# Mutating a nanobody against a Cellulomonas thioredoxin family protein

The target, a thioredoxin family protein from Cellulomonas: MLEIPGATTGAPIPRVTVVRSPACHLCDSALQTLGRLREVVALDVEVLEIGSEQGARLVAEHRPPMSPLVLLDDAFVSSGKLRVGHLIDLLRERGSDVHLAAVR

The starting nanobody (VHH): QVQLVESGGGLVQPGGSLRLSCAASGFDIDDYFMTWVRQAPGKGPEWIAVILASIPAYRTDSTKGRFTISRDNAKNTLYLQMTSLKPEDTALYYCAKKEGLFSGEDYRGPGTQVTVSS

Backbone model:
């Protein structure tokens, strides 16, 4: 079992919310990128369809020009192509411990 | 088309330094685990370092403290800075793109030869 480096005892796990559209290449890419990141950072990934009640509410609130809309703990991260380096910077700014310590 | 092309190898004396480059095309190196691996004659491949975006990790034994992995996203290029080179570092060095941290290599380059000899 892969241990998730950077998780701290008692601290809430950061939540990444992805609001996706049907047949969306950039949405698929974002989810794949988050999958890779979850191997080394503790993340709770929530996927919402743009047509769902909560998805539509978030789109109305953030008004992203493109799909997917990506949030970190309710704060805007991106729309369109997700850059994993940007997300890592945001995680570090919020005190998340991000390391590849499980690599031997 | 995905391509990885290494350069910067050559003949160097013990104690010397080299910087290896891995120019990537067809994908964004910031999105994937990228690794440097070396293979000496008659031996299996030995991973040296891995990086995801700005998060590097190193094998903790023979190259500890002497090699640094880095990248330049603007040039889509991965680097391995090698210092204090020893004859036992003589090998073919290649970069590889990986889908997951513990998965096999998706793509690898042809490699660049590093020879450390008096």
């Amino acid at each position: 079992m892969l241990e998730i480096p950077g998780a701290t005892t008692g601290a809430p796990i950061p939540r990444v919310t992805v609001v996706r559209s049907p047949a969306c290449h950039l949405c698929d890419s974002a989810l794949q990128t988050l999958g890779r990141l979850r191997e080394v950072v503790a993340l709770d990934v929530e996927v919402l369809e743009i047509g769902s009640e909560q998805g539509a509410r978030l789109v109305a609130e953030h008004r992203p020009p493109m799909s997917p809309l990506v949030l970190l703990d309710d704060a805007f991260v991106s729309s369109g192509k997700l850059r994993v380096g940007h997300l890592i910077d945001l995680l570090r700014e919020r005190g998340s411990d991000v390391h590849l310590a499980a690599v031997r | 088309q995905v391509q990885l092309v290494e350069s910067g190898g050559g003949l160097v004396q013990p104690g010397g330094s080299l910087r290896l480059s891995c120019a990537a095309s067809g994908f964004d190196i910031d999105d994937y685990f990228m690794t440097w691996v070396r293979q000496a004659p008659g031996k299996g491949p030995e991973w040296i370092a891995v990086i995801l975006a700005s998060i590097p990790a190193y094998r903790t034994d023979s190259t500890k403290g002497r090699f640094t992995i880095s990248r330049d996203n603007a040039k889509n290029t991965l680097y391995l800075q090698m210092t204090s080179l020893k004859p036992e570092d003589t090998a073919l060095y290649y970069c590889a793109k990986k889908e997951g941290l513990f998965s096999g290599e998706d793509y690898r380059g042809p490699g660049t030869q590093v020879t450390v000899s008096s």

The site combined two helical stretches of the target, around Arg36 and Ile88, with nearby loops and the C-terminal tail. The nanobody's CDR2 lay against hydrophobic target residues, including Leu37, Ile88 and Leu100, while acidic side chains in CDR1 and CDR3 paired with target Arg36, Lys81 and Arg83.

All structures and changes in binding described here came from computation, not experiment. Residues are numbered sequentially along each chain, without an antibody numbering scheme. Each variant was built on and compared with the baseline, the best design up to that point.

## p.Asp31Tyr + p.Ser54Trp + p.Ile55Leu

Predicted binding was far weaker with p.Asp31Tyr + p.Ser54Trp + p.Ile55Leu. Originally, binder Asp31 formed a salt bridge with target Lys81, Ser54 hydrogen-bonded to target Arg92, and Ile55 rested against target Ile88 and the tail. The variant could not be placed reliably, so its contacts offered no explanation.

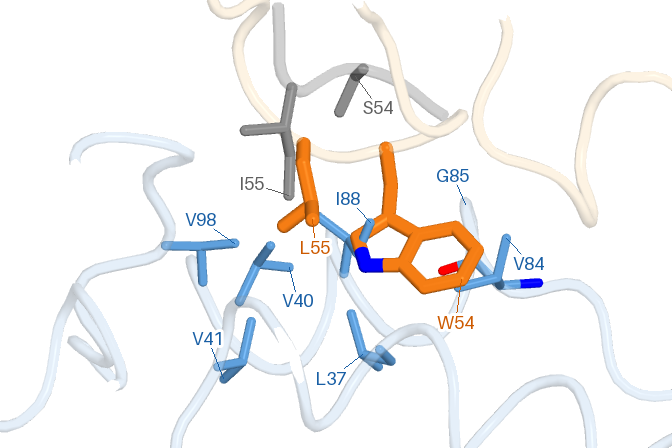
Binder p.Ile55Leu and p.Ser54Trp overlaid on the earlier pose, with old side chains gray, new ones orange and target residues, including Val40, Ile88 and Val98, blue. The close-ups each come from a single predicted structure, whose polar contacts are dashed; a bond that most other predictions lack is treated as absent in the text.

## p.Leu52Phe

The CDR2 mutation p.Leu52Phe was expected to give a stronger binder and became the baseline. Leucine had packed against target Leu37 alone, whereas phenylalanine also reached Arg36, Val40 and Val84. The larger ring probably filled this mostly nonpolar space better, outweighing the loss of binder Ser54's hydrogen bond to target Arg92.

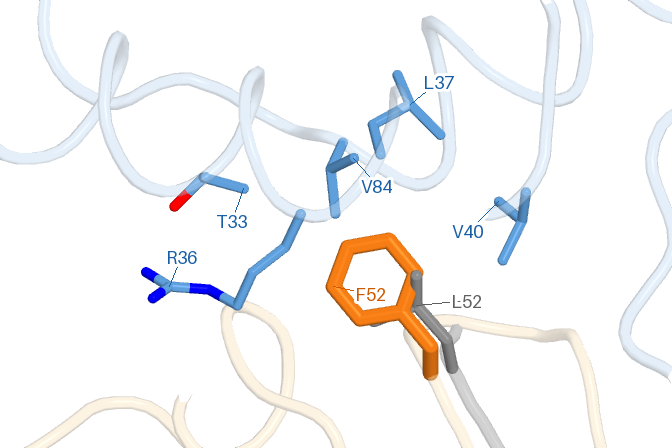
Binder p.Leu52Phe among target Arg36, Leu37, Val40 and Val84.

## p.Asp31Ser + p.Gly100Arg + p.Leu101Tyr

Combining p.Asp31Ser + p.Gly100Arg + p.Leu101Tyr weakened predicted binding. In CDR3, Arg100 gained a salt bridge to target Glu39, and Tyr101 kept leucine's contacts. In CDR1, Ser31 gave up the bridge to target Lys81. The exchange may have been unfavorable, but no mutation was tested separately.

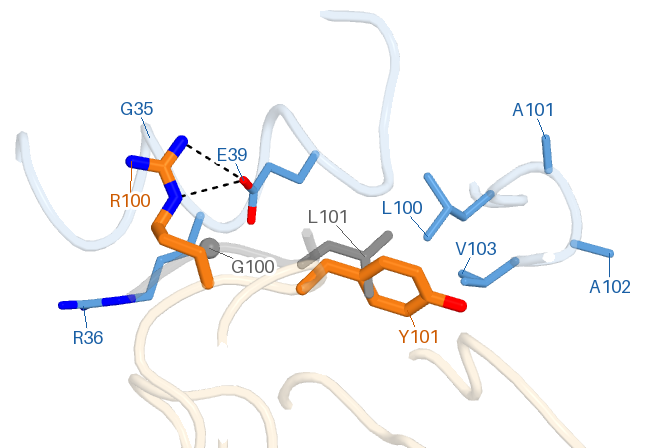
Binder p.Leu101Tyr and p.Gly100Arg beside target Arg36, Glu39 and Leu100.

## p.Phe52Tyr

With p.Phe52Tyr, the nanobody was expected to be a much weaker binder. The ring kept its packing partners, and the residue gained a hydrogen bond to the backbone of target Thr33. Elsewhere, binder Asp28 lost a salt bridge to target Lys81, and binder Arg59 lost contact with target Arg104. Burying a polar hydroxyl may have cost more than the new bond repaid.

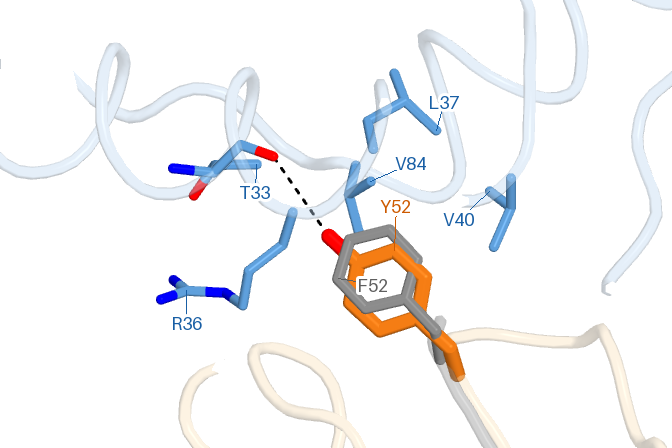
Binder p.Phe52Tyr with target Thr33, Leu37, Val40 and Val84.

## p.Ala53Tyr

Predicted binding was essentially unchanged by p.Ala53Tyr, which was not retained. This CDR2 alanine had only grazed target Val84 and Ile88, while tyrosine packed against both and Gly85. Losses elsewhere, including binder Asp28's bridge to target Lys81, may have offset the added surface.

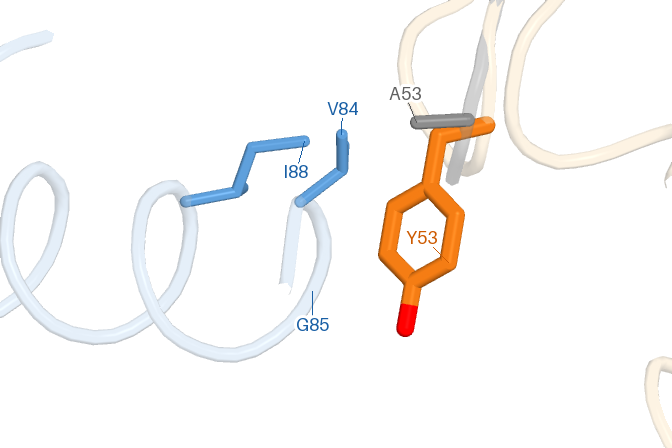
Binder p.Ala53Tyr beside target Val84, Gly85 and Ile88.

## p.Asp31Gln

The CDR1 mutation p.Asp31Gln strengthened predicted binding and joined Phe52 in the baseline. Glutamine traded the salt bridge with target Lys81 for a hydrogen bond to target Thr33, keeping its backbone bond to target Arg36. Binder Ser54 also regained hydrogen bonding to target Arg92, although some packing against the tail was lost. The benefit may therefore have arisen partly outside the mutated position.

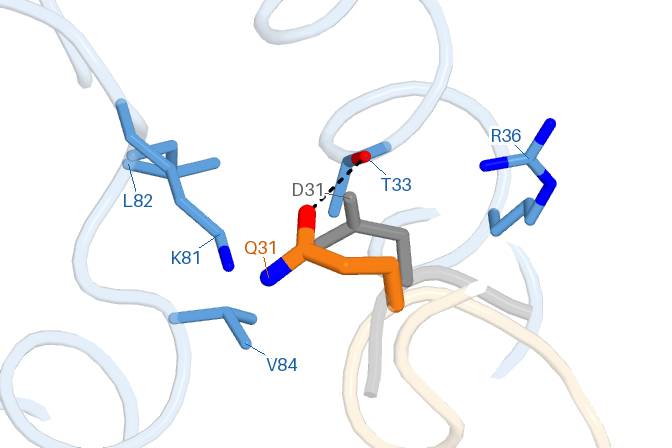
Binder p.Asp31Gln near target Thr33, Arg36 and Lys81.

## p.Ser54Asp

The p.Ser54Asp variant was expected to bind about as well as the baseline, so serine stayed. Aspartate replaced this CDR2 residue's hydrogen bonds to target Arg92 with a salt bridge, but also sat close to target Asp89. Attraction to one neighbor and repulsion from the other plausibly cancelled out.

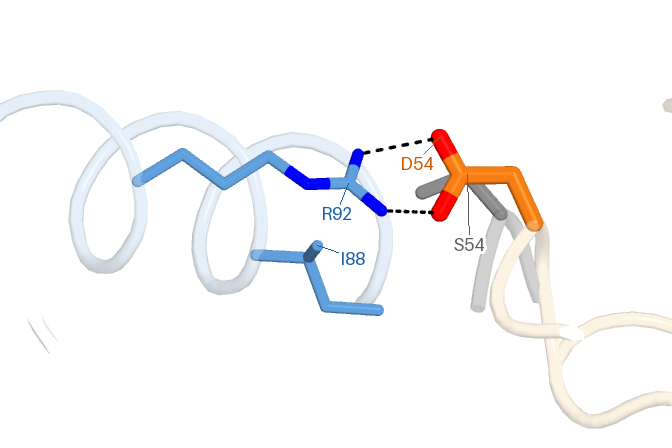
Binder p.Ser54Asp with target Ile88 and Arg92.

## p.Gln31Asp + p.Ser54Gly + p.Ala57Ile

Predicted binding fell with p.Gln31Asp + p.Ser54Gly + p.Ala57Ile. Binder Ile57 packed against target Val40 and Leu100, which alanine had scarcely reached. However, binder Gly54 lost the bonds to target Arg92, and binder Asp31 exchanged target Thr33 for Lys81. These polar changes may have outweighed the extra packing.

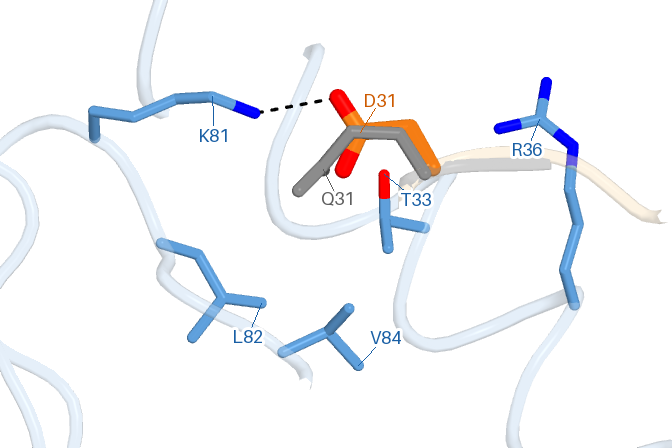
Binder p.Gln31Asp near target Thr33, Arg36 and Lys81.

## p.Val50Ile

The mutation p.Val50Ile made no appreciable difference to predicted binding and was left behind. Neither side chain at this CDR2 position held a lasting contact with the target, so the extra carbon presumably had little to act on.

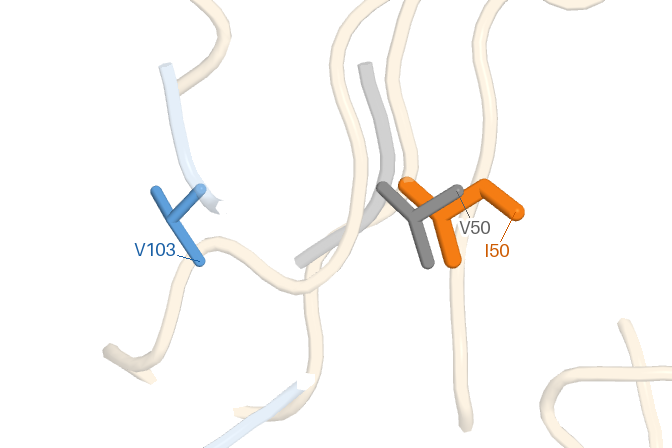
Binder p.Val50Ile shown with target Val103.

## p.Tyr32Glu

A weaker binder was predicted for p.Tyr32Glu. The CDR1 tyrosine had lain against target Arg36. Glutamate formed a salt bridge with that arginine instead, while binder Glu99 lost its own. The variant apparently sacrificed aromatic packing merely to move a charge pair from one loop to another.

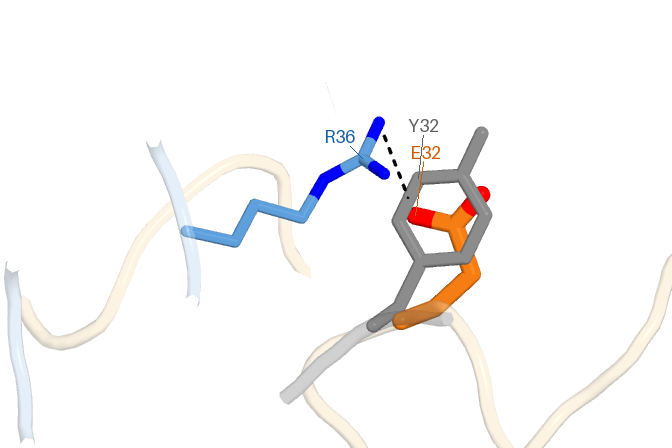
Binder p.Tyr32Glu beside target Arg36.

## p.Tyr58Ile

Predicted binding dropped sharply with p.Tyr58Ile. This CDR2 tyrosine had contacted target Val103, whereas isoleucine met target Leu2 and Leu100. Binder Phe52 also lost its packing against target Val84, suggesting that the shorter, branched side chain altered how the whole loop was seated.

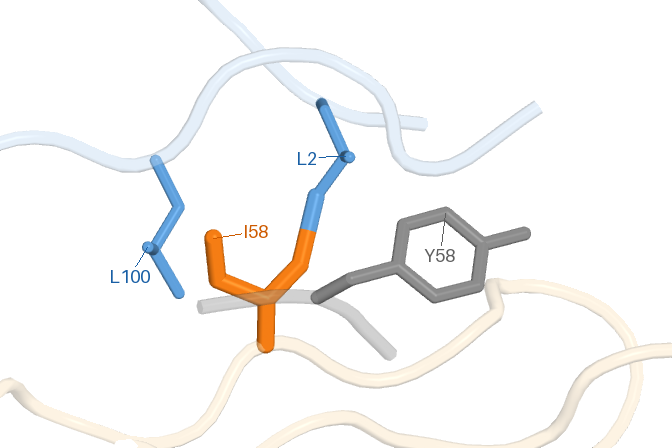
Binder p.Tyr58Ile with target Leu2 and Leu100, the old binder overlaid on the new pose.

## p.Asp28Gly + p.Tyr32Leu + p.Ala57Met

The variant carrying p.Asp28Gly + p.Tyr32Leu + p.Ala57Met was expected to bind more weakly. In CDR1, Gly28 lost the salt bridge to target Lys81, and Leu32 only brushed target Arg36. Binder Met57 gained packing against target Val40, probably too little to compensate, though the individual effects could not be separated.

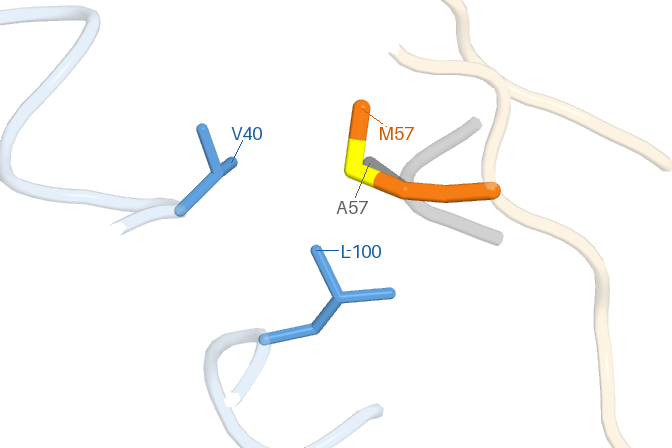
Binder p.Ala57Met near target Val40 and Leu100.

## p.Ser54Pro

Introducing p.Ser54Pro made predicted binding weaker. Proline rested against target Ile88 but lost both the side-chain and backbone hydrogen bonds to target Arg92. It has no hydroxyl and restricts the backbone, so it probably suited this polar contact poorly.

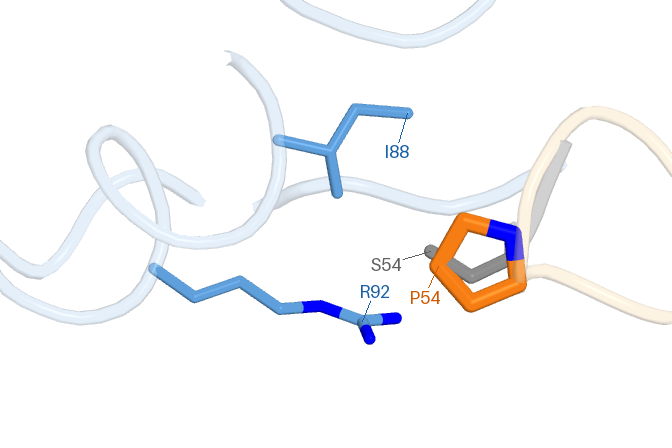
Binder p.Ser54Pro with target Ile88 and Arg92.

## p.Phe52Tyr on the Gln31 baseline

On the baseline containing Gln31, p.Phe52Tyr again gave far weaker predicted binding. Phenylalanine had nestled against target Arg36, Leu37 and Val84, but no dependable binding geometry emerged for tyrosine. The result was consistent with a poorly tolerated hydroxyl, although there were no contacts to confirm that reading.

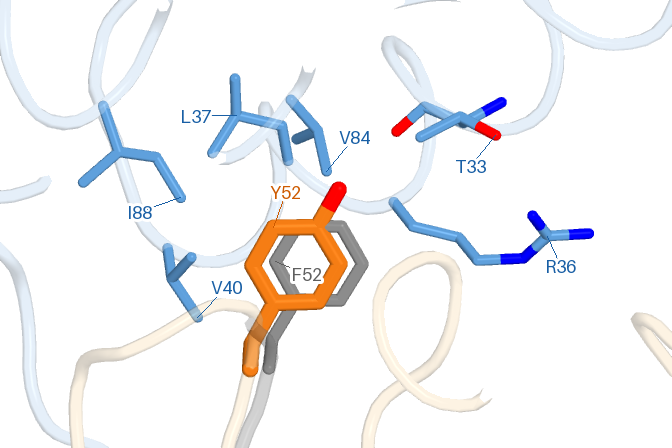
Binder p.Phe52Tyr overlaid on the earlier pose, among target Arg36, Leu37, Val40 and Val84.

## p.Glu99Asp

Predicted binding stayed about level with p.Glu99Asp, and glutamate was kept. The shorter CDR3 residue preserved both the salt bridge and the backbone hydrogen bond to target Arg36, suggesting that either acid could reach this partner.

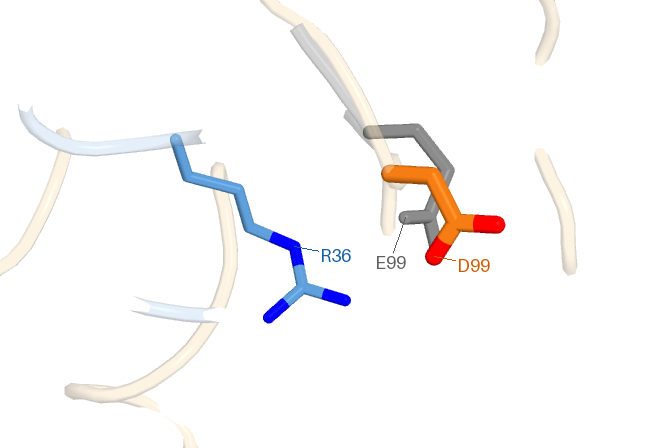
Binder p.Glu99Asp beside target Arg36.

## p.Gln31Asp + p.Pro56Val + p.Ala57Val

Together, p.Gln31Asp + p.Pro56Val + p.Ala57Val were expected to make a stronger binder, and all three entered the baseline. Binder Asp31 recovered the bridge to target Lys81, this time also hydrogen-bonding to and packing against target Thr33. In CDR2, Val57 settled against target Val40 and Leu100, while Val56, like the proline before it, hardly met the target.

The return to aspartate had also appeared in a variant with weaker predicted binding, so its value may have depended on the accompanying mutations. No single mutation could be credited.

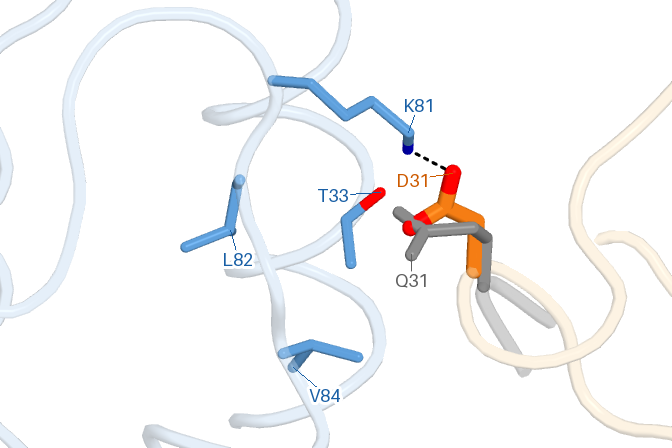
Binder p.Gln31Asp with target Thr33, Lys81, Leu82 and Val84.

## p.Asp30Ile + p.Ala53Val + p.Arg59Trp

Much weaker binding was predicted for p.Asp30Ile + p.Ala53Val + p.Arg59Trp. Binder Ile30 and Val53 both packed against target Val84, while binder Phe52 lost its hold on that residue and Trp59 found no stable partner. The new side chains may have crowded out a better contact, though the combination left the cause uncertain.

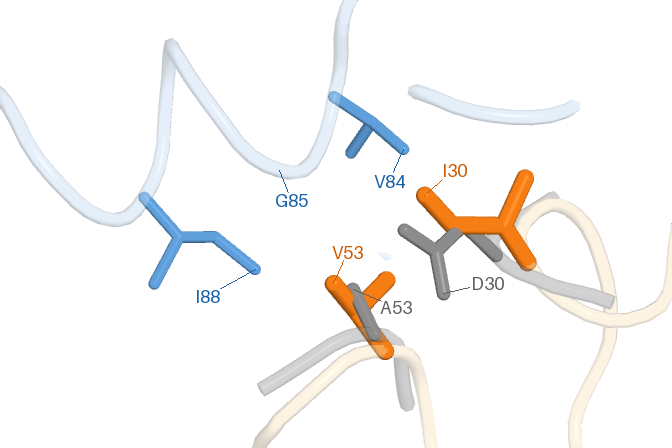
Binder p.Ala53Val and p.Asp30Ile beside target Val84, Gly85 and Ile88.

## p.Ser54Gly + p.Val57Ile + p.Lys98Leu

The combination p.Ser54Gly + p.Val57Ile + p.Lys98Leu greatly weakened predicted binding. Binder Gly54 again lost the bonds to target Arg92, and binder Ile57 kept contact with target Val40 but not Leu100. Binder Asp31 also lost its hydrogen bond to target Thr33. Position 98 in CDR3 had no persistent target contact before or after, so any effect there was probably indirect.

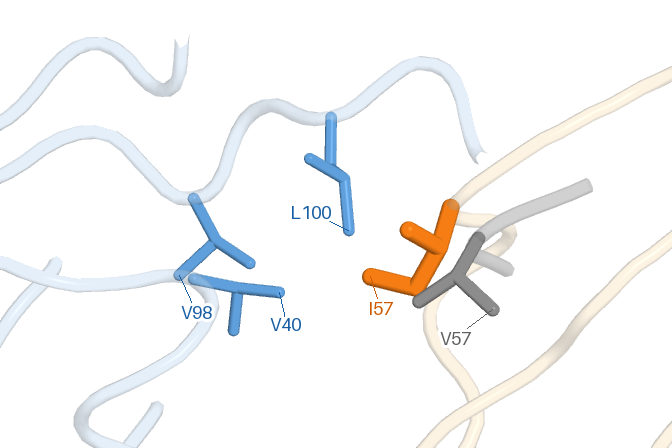
Binder p.Val57Ile near target Val40, Val98 and Leu100.

## The resulting nanobody

The best design overall: QVQLVESGGGLVQPGGSLRLSCAASGFDIDDYFMTWVRQAPGKGPEWIAVIFASIVVYRTDSTKGRFTISRDNAKNTLYLQMTSLKPEDTALYYCAKKEGLFSGEDYRGPGTQVTVSS

It differed from the start by p.Leu52Phe + p.Pro56Val + p.Ala57Val, position 31 having returned to aspartate. It was expected to be a far stronger binder than the starting nanobody, and its interface was modelled with confidence.

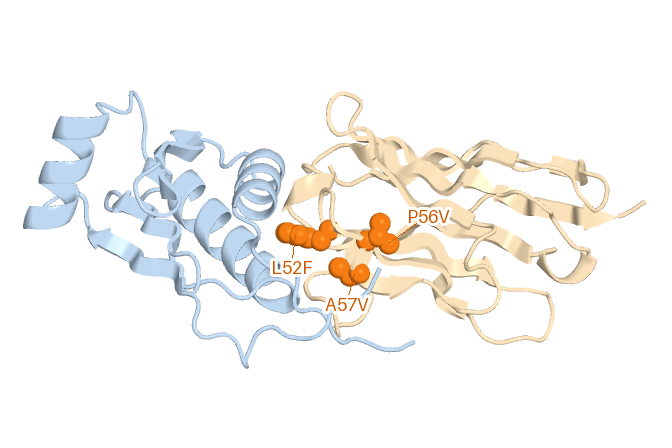
The whole final complex, with the target pale blue, the binder pale orange and side chains that differ from the start as orange spheres.

## What this target wants from a binder

The predictions favored a closely fitted hydrophobic center in CDR2. The clearest evidence was for phenylalanine at binder position 52, against target Arg36, Leu37 and Val84. Beside it, binder Ile55 covered target Ile88 and Val98, and binder Val57 covered target Val40 and Leu100, although neither position was tested alone.

Around that center, they favored keeping specific partners for the target's basic residues. Target Arg36 was best served by the aromatic ring of binder Tyr32 and an acid of either length at position 99. Target Arg92 suited a small polar residue at binder position 54, serine or aspartate. Target Lys81 paired with binder Asp28 and Asp31, and both favorable variants involving position 31 had a hydrogen bond from there to target Thr33.

The predictions argued against tyrosine at binder position 52, isoleucine in place of Tyr58, glutamate at 32 and proline at 54. Glycine at 54 and extra bulk around target Val84 were also suspect, but fared poorly only in combinations. New contacts often brought no predicted gain when established ones were lost, so each mutation is best judged across the whole interface.